# Substitutions in a minibinder against Plasmodium falciparum dynein light chain roadblock

The binder covers a largely hydrophobic surface of Plasmodium falciparum dynein light chain roadblock, where a helical stretch runs beside a β-strand and charged residues line the rim. The 94-residue minibinder lays its first helix along the helical stretch and pairs its first strand with the target's strand.

Target sequence: MWVIGILVVNSEGLIIKSTFDQQQSDLHASLLTQLSKKARDVIRELDPQNDINFLRLRSKKHEIMIAPDKDYTLIVVQDPYADKEKS

Starting design: SNPLAEAIADLAIVIAFVAGILLPEDEDDDDYFVLSLSVDGNTITITINKSGDVILVLKYKGKDYTLKFKVDEDKVEETREKLVKQLEEIIKNN

Here is the predicted structure of the unmutated complex.
Amino acid sequence: MWVIGILVVNSEGLIIKSTFDQQQSDLHASLLTQLSKKARDVIRELDPQNDINFLRLRSKKHEIMIAPDKDYTLIVVQDPYADKEKS
Amino acid sequence: SNPLAEAIADLAIVIAFVAGILLPEDEDDDDYFVLSLSVDGNTITITINKSGDVILVLKYKGKDYTLKFKVDEDKVEETREKLVKQLEEIIKNN
């Protein structure tokens, strides 16, 4: 499994750290923060005593892991097939 | 009107926009995102491809429901309202 990129965003949406170029950083930060907020809404409606800790998006080629915290959100984009045998 | 139905509809639309922007343009048409959420035996799985075709699978109170729709940027509110209505019927009948 190879990390393709890492992004750290603060609670105001400001990019603190990124291994992506500026355009990709802006796209990932904006979209994935919005997605995380909506996922939190669903979790809270299902169980108001709960909160989202971790969100995973799996695509054919990538896995995006989103770990929101009260001060920061960590976003990691990985290639989940980098160390697997090809079938 | 139903907050859960509205939250699920909003999530589905947001992930459809995410897929349209983040999935690679130069790959084949079967690239997609899957998002899964689970709380207290309820699950929501949303699969979306770059074309905006969405499959939403909801396990709610022990029953599975599958909704298929397409997010069209010109008709987002229309799509949202239709999806909310379908989800409200599922929640109401359980």
């Amino acid at each position: 499994m190879w990390v393709i990129g890492i992004l750290v965003v603060n609670s105001e949406g400001l990019i603190i750290k990124s291994t992506f170029d500026q355009q990709q950083s802006d796209l990932h930060a904006s979209l994935l923060t919005q997605l995380s907020k909506k996922a939190r809404d669903v979790i809270r409606e299902l169980d108001p005593q709960n909160d989202i800790n971790f969100l995973r998006l799996r695509s054919k080629k990538h896995e995006i892991m989103i770990a929101p915290d009260k001060d920061y959100t960590l976003i990691v984009v990985q290639d989940p097939y980098a160390d697997k045998e090809k079938s | 009107s139903n907050p859960l139905a509205e939250a699920i509809a909003d999530l589905a639309i947001v992930i459809a926009f995410v897929a349209g922007i983040l999935l690679p343009e130069d790959e084949d048409d079967d690239d997609y995102f899957v998002l899964s959420l689970s709380v207290d035996g309820n699950t929501i799985t949303i699969t979306i491809n770059k074309s905006g075709d969405v499959i939403l699978v909801l396990k709610y109170k022990g029953k599975d429901y599958t909704l298929k729709f397409k997010v069209d940027e010109d008709k987002v509110e229309e799509t949202r309202e239709k999806l909310v209505k379908q989800l409200e019927e599922i929640i109401k009948n359980n």

All structures and binding effects here come from computation, not experiment. Each round alters the current lead, initially the starting design, and is compared with it.

## Round 1: valine 14 to histidine, leucine 35 to tyrosine

The pair comes out far behind in the prediction, with no reliable placement on the target. Val14, in the binder's first helix, rests against target Gln34, Leu35 and Lys38, while the binder's own Leu35, in its first strand, meets target Leu35, Leu55 and Leu57. Either larger ring could crowd the interface.

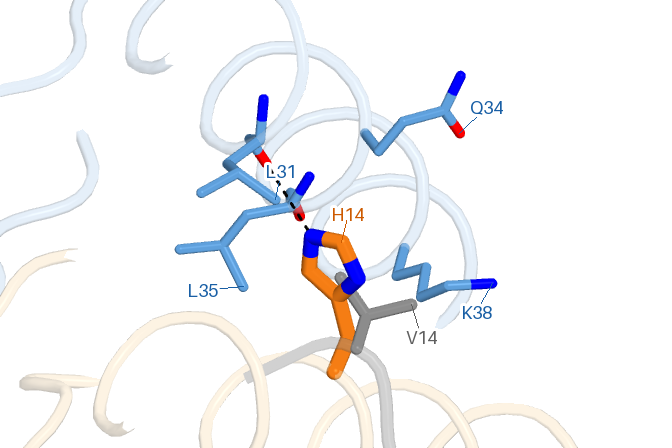
Valine 14 to histidine near target Leu31, Gln34, Leu35 and Lys38, with the old side chain gray, the new one orange and target residues blue. The close-ups each come from a single predicted structure, whose polar contacts are dashed; the text goes by what most predictions agree on, which may be fewer bonds.

## Round 2: valine 14 to alanine

Computed binding goes up sharply, and this variant becomes the current lead. Of valine's partners, Ala14 keeps only target Leu35. Binder Val18 now reaches target Leu32 and Leu35, although binder Asp10 loses its salt bridge to target Lys38. The smaller side chain probably lets the helices settle together more snugly.

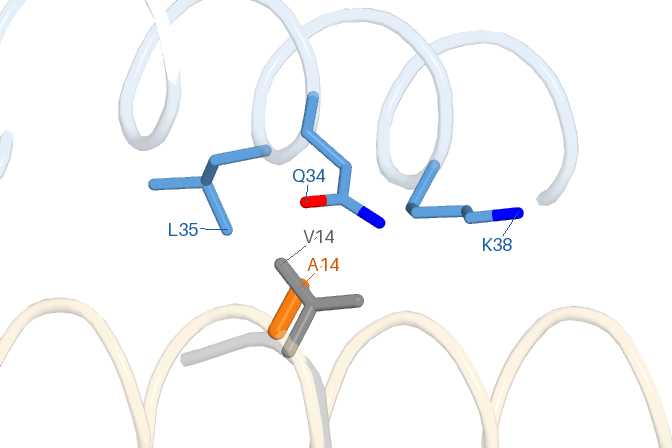
Valine 14 to alanine beside target Gln34, Leu35 and Lys38.

## Round 3: isoleucine 15 to tryptophan, leucine 23 to tyrosine

This variant falls behind in the prediction. In the binder's helix, Trp15 presses on target Leu35 and Leu57, which isoleucine only grazes. Binder loop residue 23 moves from brushing target Ser59 to brushing His62 and Ile64. Binder Ala14 and Val18 lose target Leu35 and Leu32, respectively, suggesting that added bulk displaces the helix.

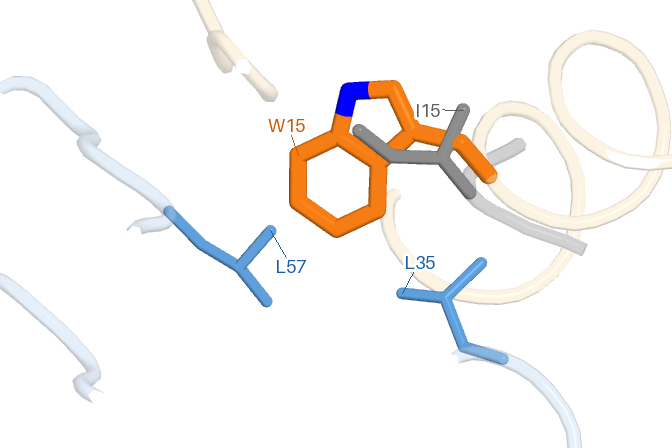
Isoleucine 15 to tryptophan with target Leu35 and Leu57.

## Round 4: leucine 4 to asparagine

Computed binding drops steeply, and no dependable pose remains. Leu4, near the start of the binder's helix, lies against target Glu45 and Leu46. Shorter, polar asparagine is probably a poor cover for that target leucine.

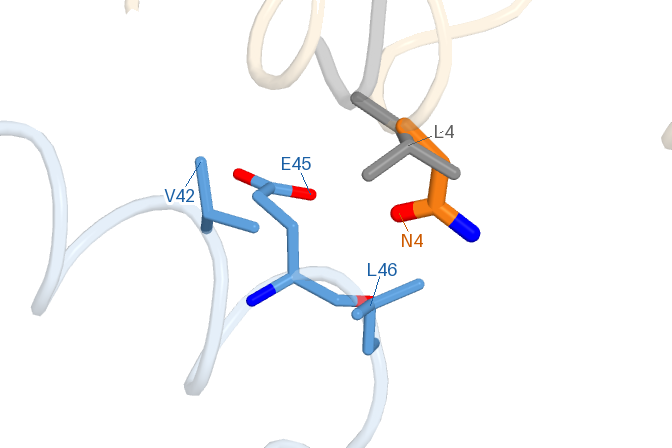
Leucine 4 to asparagine near target Val42, Glu45 and Leu46.

## Round 5: leucine 4 to phenylalanine, asparagine 42 to valine

Together these land far behind in the prediction. Binder Phe4 still meets target Glu45 and Leu46, and Val42, in the binder's second strand, meets Leu46 as asparagine does. However, binder Val39 loses target Ile43 and binder Tyr60 loses target Leu46. This end may fit less closely, though neither substitution can be singled out.

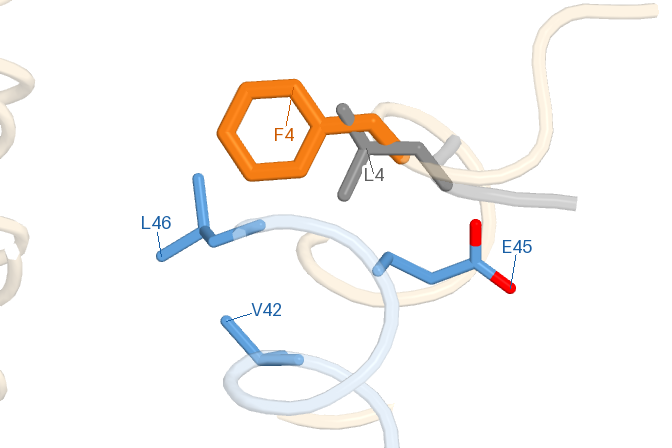
Leucine 4 to phenylalanine near target Val42, Glu45 and Leu46.

## Round 6: leucine 37 to asparagine

The prediction puts this variant far behind, without a trustworthy pose. Leu37 projects from the binder's first strand onto target Ala39, Val42 and Ile43. An amide would find few hydrogen-bond partners among these nonpolar side chains, which likely accounts for the loss.

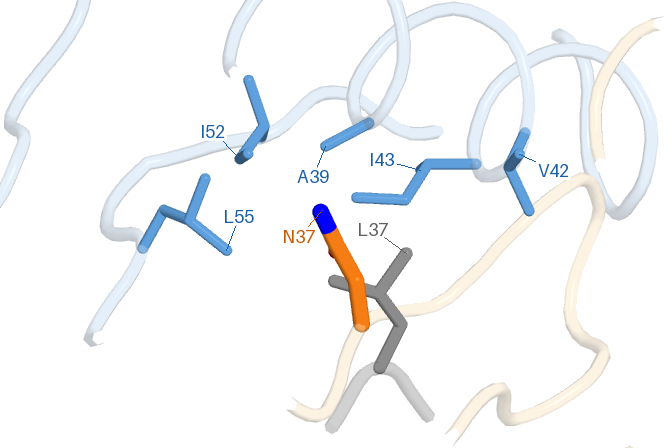
Leucine 37 to asparagine, overlaid on the earlier pose, with target Ala39, Val42 and Ile43.

## Round 7: valine 34 to threonine

Computed binding goes down. Either residue in the binder's strand forms a backbone hydrogen bond with target Arg58, so the pairing survives. Farther away, binder Asp40 and Tyr60 lose target Asp47 and Leu46, respectively. The local contacts do not explain the decline.

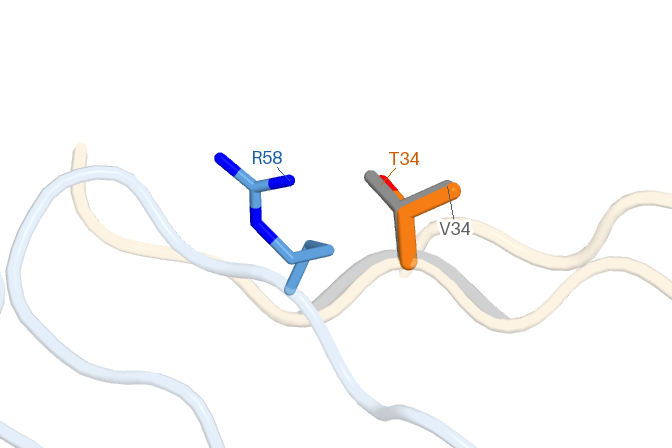
Valine 34 to threonine beside target Arg58.

## Round 8: valine 34 to isoleucine, leucine 37 to lysine

A large fall in computed binding follows, and the placement becomes uncertain. Binder Val34 pairs with target Arg58 through its backbone, which isoleucine could also do. Lysine would bring a charge to target Ala39, Val42 and Ile43. Given round 6, it is the likelier cause, although it is not tested alone.

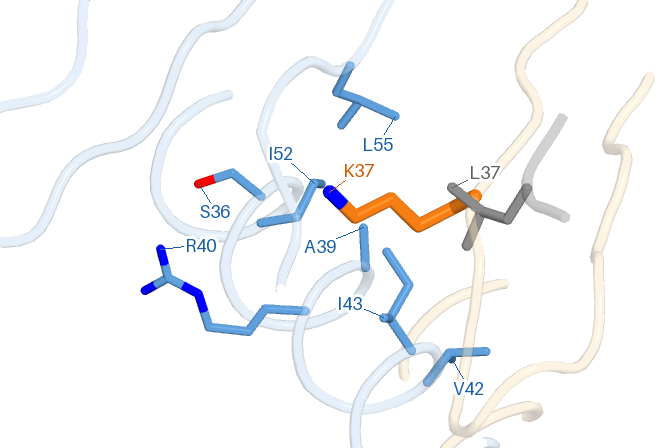
Leucine 37 to lysine, overlaid on the earlier pose, near target Ala39, Val42, Ile43 and Leu55.

## Round 9: isoleucine 15 to glutamate, valine 39 to isoleucine

The combination trails far behind in the prediction and has no reliable pose. Binder Ile15 lightly touches target Leu35 and Leu57, and Val39, in the binder's strand, sits against target Ile43 and Leu46. A carboxylate among leucines could be costly, as could extra bulk at position 39.

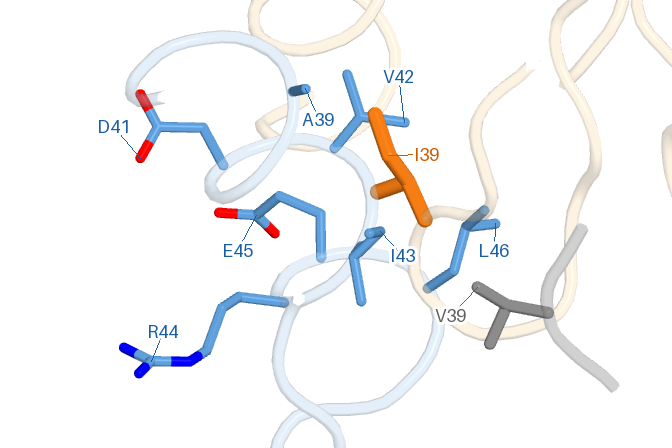
Valine 39 to isoleucine, overlaid on the earlier pose, near target Val42, Ile43 and Leu46.

## Round 10: isoleucine 8 to glutamate, phenylalanine 17 to isoleucine

Computed binding goes down markedly, leaving no credible pose. Both positions lie in the binder's helix, where Ile8 rests on target Val42 and Phe17 only skims target Leu31. Replacing a hydrophobic contact with a charge is a plausible cause, but the substitutions are not separated.

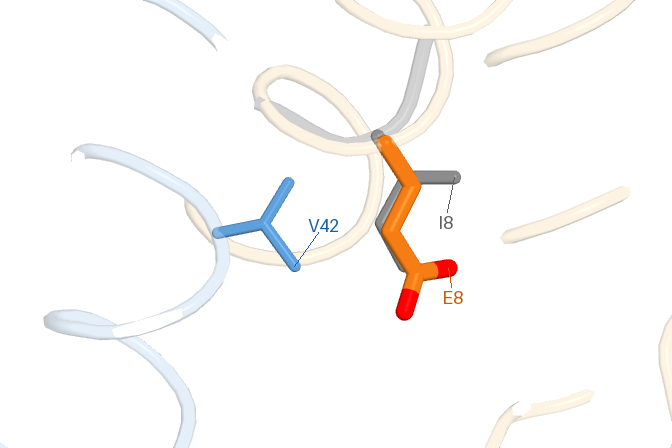
Isoleucine 8 to glutamate beside target Val42.

## Round 11: isoleucine 44 to asparagine

This substitution comes out behind in the prediction. Ile44, in the binder's second strand, grazes target Val42 and Leu46, whereas asparagine makes no lasting contact. Binder Ala14 and Val18 also lose target Leu35 and Leu32. Isoleucine may matter mainly by supporting the binder's fold.

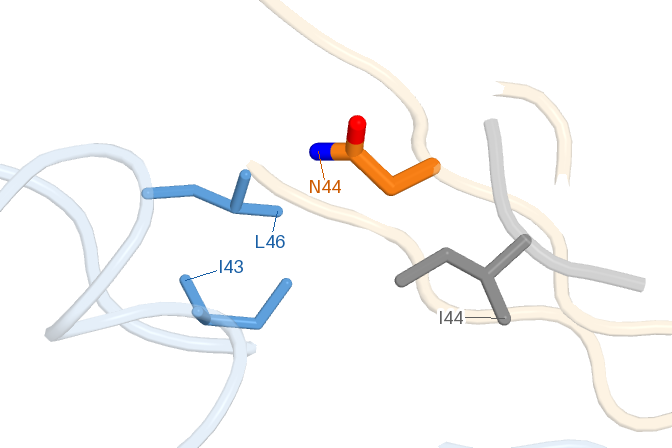
Isoleucine 44 to asparagine, with the old binder overlaid on the new pose, near target Ile43 and Leu46.

## Round 12: leucine 11 to isoleucine

Computed binding falls a long way, and the pose is no longer dependable. Leu11 fits from the binder's helix against target Lys38, Ala39 and Val42. Isoleucine is equally large and hydrophobic but branches nearer the backbone, so shape appears to matter here.

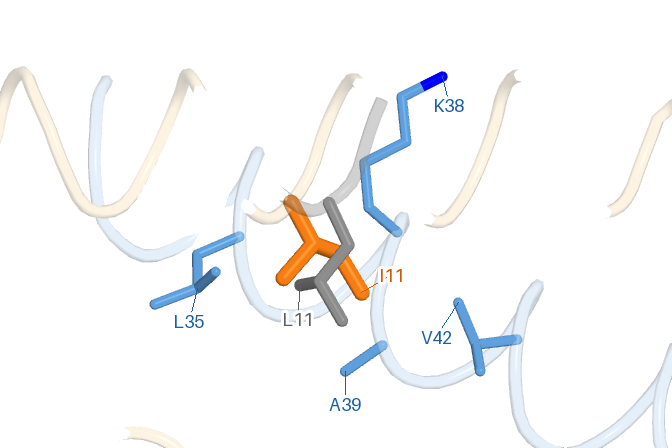
Leucine 11 to isoleucine among target Leu35, Lys38, Ala39 and Val42.

## Round 13: phenylalanine 17 to isoleucine, phenylalanine 33 to asparagine

The pair comes out about level in the prediction, and the current lead stays. Binder residue 17 still skims target Leu31. In the binder's strand, Phe33 covers target Leu57, Ser59 and Ile64, while asparagine merely brushes Arg58. Binder Leu22 and Leu23 move onto target Ile64, perhaps compensating. Tolerance of Ile17 here points toward Glu8 as the problem in round 10.

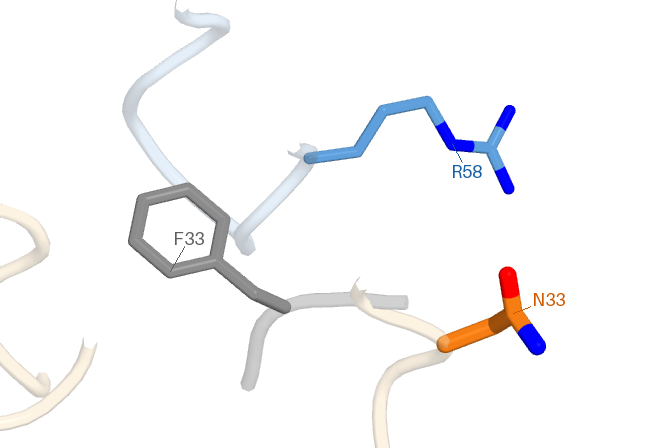
Phenylalanine 33 to asparagine, with the old binder overlaid on the new pose, beside target Arg58.

## Round 14: tyrosine 32 to proline, valine 34 to threonine

Computed binding goes down heavily, with no convincing placement. Binder Tyr32 lies against target Lys60 in the loop just before the strand where Val34 pairs with target Arg58. Thr34 alone costs less in round 7, so proline probably adds to the loss by constraining the backbone entering that strand.

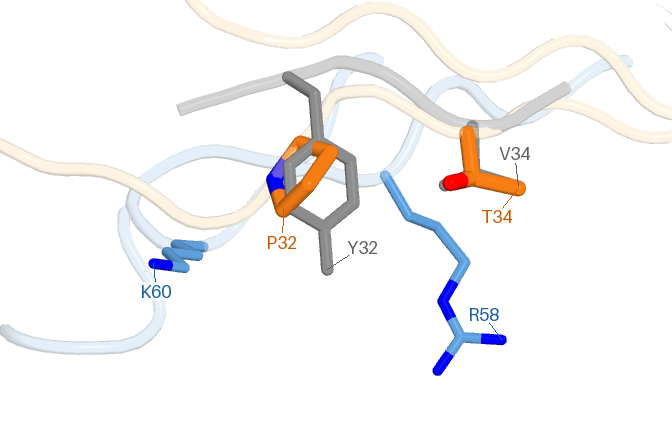
Tyrosine 32 to proline and valine 34 to threonine, overlaid on the earlier pose, with target Arg58 and Lys60.

## Round 15: leucine 23 to tyrosine

Computed binding is essentially unchanged, and the substitution is not kept. Where leucine in this binder loop grazes target Ser59, tyrosine lies against target His62 and hydrogen-bonds to it, without evident benefit. This suggests that the decline in round 3 comes from Trp15, alone or in combination.

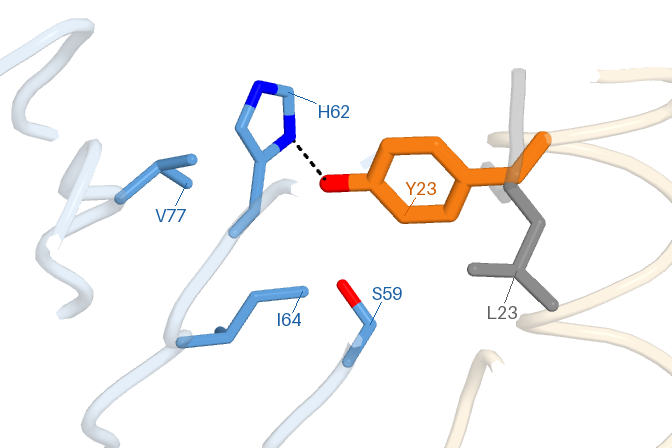
Leucine 23 to tyrosine near target Ser59, His62 and Ile64.

## Round 16: leucine 23 to phenylalanine, tyrosine 32 to phenylalanine

These loop substitutions come out behind in the prediction. Binder Phe23 gains firmer contact with target Ser59 and Ile64, but binder Phe32 only brushes target Arg58, Ser59 and Lys60, giving up tyrosine's hold on Lys60. Binder Ala14 and Val18 again lose target Leu35 and Leu32, which may outweigh the gain.

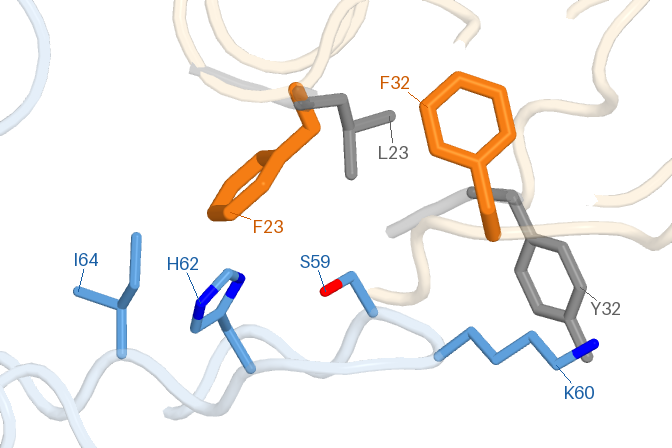
Leucine 23 and tyrosine 32, each to phenylalanine, near target Ser59, Lys60, His62 and Ile64.

## Round 17: leucine 35 to glutamate

The prediction shows little change, so the current lead stands. This binder strand residue leaves target Leu35, Leu55 and Leu57 and lies against target Arg56. The nearby positive charge may accommodate glutamate, though no salt bridge appears. Binder Leu22 gains target Leu27 and Ile64, possibly offsetting lost packing.

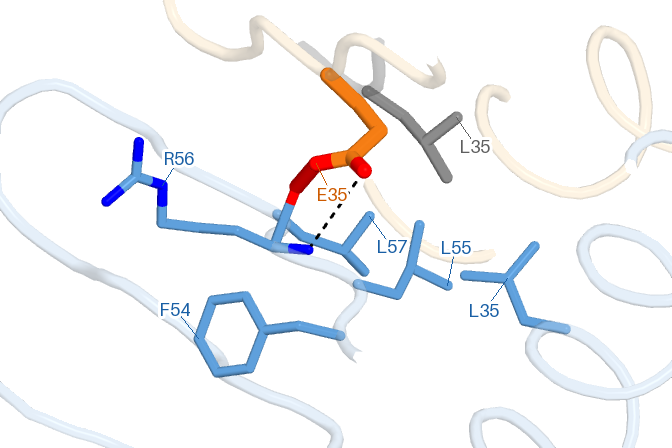
Leucine 35 to glutamate near target Leu35, Leu55, Arg56 and Leu57.

## Round 18: phenylalanine 33 to tyrosine, leucine 37 to isoleucine

Computed binding goes up, and both substitutions enter the current lead. Binder Tyr33 keeps the ring's contacts with target Leu57, Ser59 and Ile64 and adds packing and a hydrogen bond with target His62. Binder Ile37 retains target Ala39, Val42 and Ile43, and its branching suits a strand. Either or both could supply the gain.

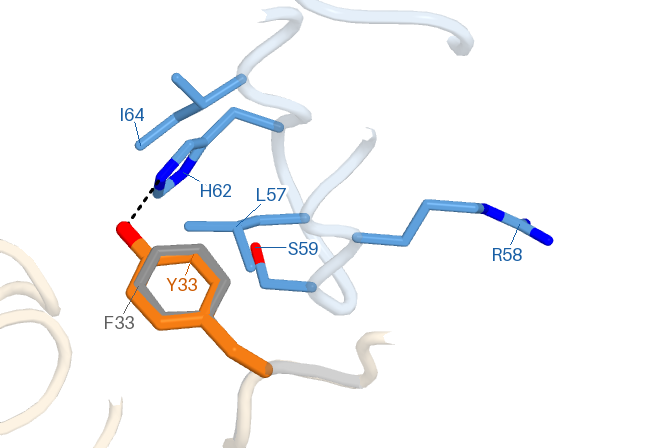
Phenylalanine 33 to tyrosine with target Leu57, Ser59, His62 and Ile64.

## Round 19: glutamate 27 to aspartate

This variant draws level in the prediction and is not carried forward. Neither acidic side chain in this binder loop makes steady contact with the target. Binder Asp31 gains a hydrogen bond to target Ser59, with no apparent effect.

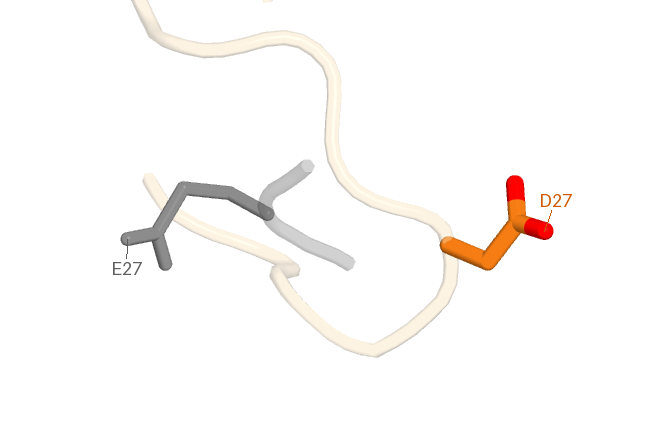
Glutamate 27 to aspartate, with the old binder overlaid on the new pose and no target residue close enough to draw.

## The final design

The best design is that of round 18, carrying valine 14 to alanine, phenylalanine 33 to tyrosine and leucine 37 to isoleucine. It comes out far ahead of the start in the prediction, and its interface is modelled with confidence.

Final sequence: SNPLAEAIADLAIAIAFVAGILLPEDEDDDDYYVLSISVDGNTITITINKSGDVILVLKYKGKDYTLKFKVDEDKVEETREKLVKQLEEIIKNN

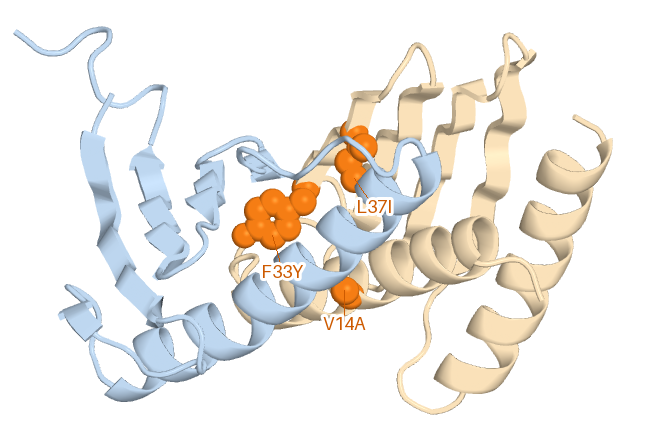
The final complex, with the target pale blue, the binder pale orange and side chains that differ from the start as orange spheres.

## What this target wants from a binder

The predictions favor closely fitted hydrophobic side chains along the target's helical surface. Binder Leu4, Ile8 and Leu11 cover the stretch from target Lys38 to Leu46, and binder Val18, Ile21 and Leu22 cover Leu27 to Leu32. Between them, a small alanine at position 14 gives the clearest computed gain.

In the binder's strand, the predictions favor valine at 34, paired by its backbone with target Arg58, and aliphatic residues at 37 and 39 against target Ile43. Tyr33, reaching target His62, is favored together with Ile37. Binder positions 17, 23, 27 and 35 appear more tolerant.

The predictions disfavor asparagine at binder positions 4, 37 and 44, isoleucine at 11 and threonine at 34. Paired substitutions suggest also avoiding charges at 8, 15 and 37, large rings at 14 and 15, and proline at 32. Added contacts alone do not ensure better computed binding, especially when the helix loses its fit against target Leu32 and Leu35.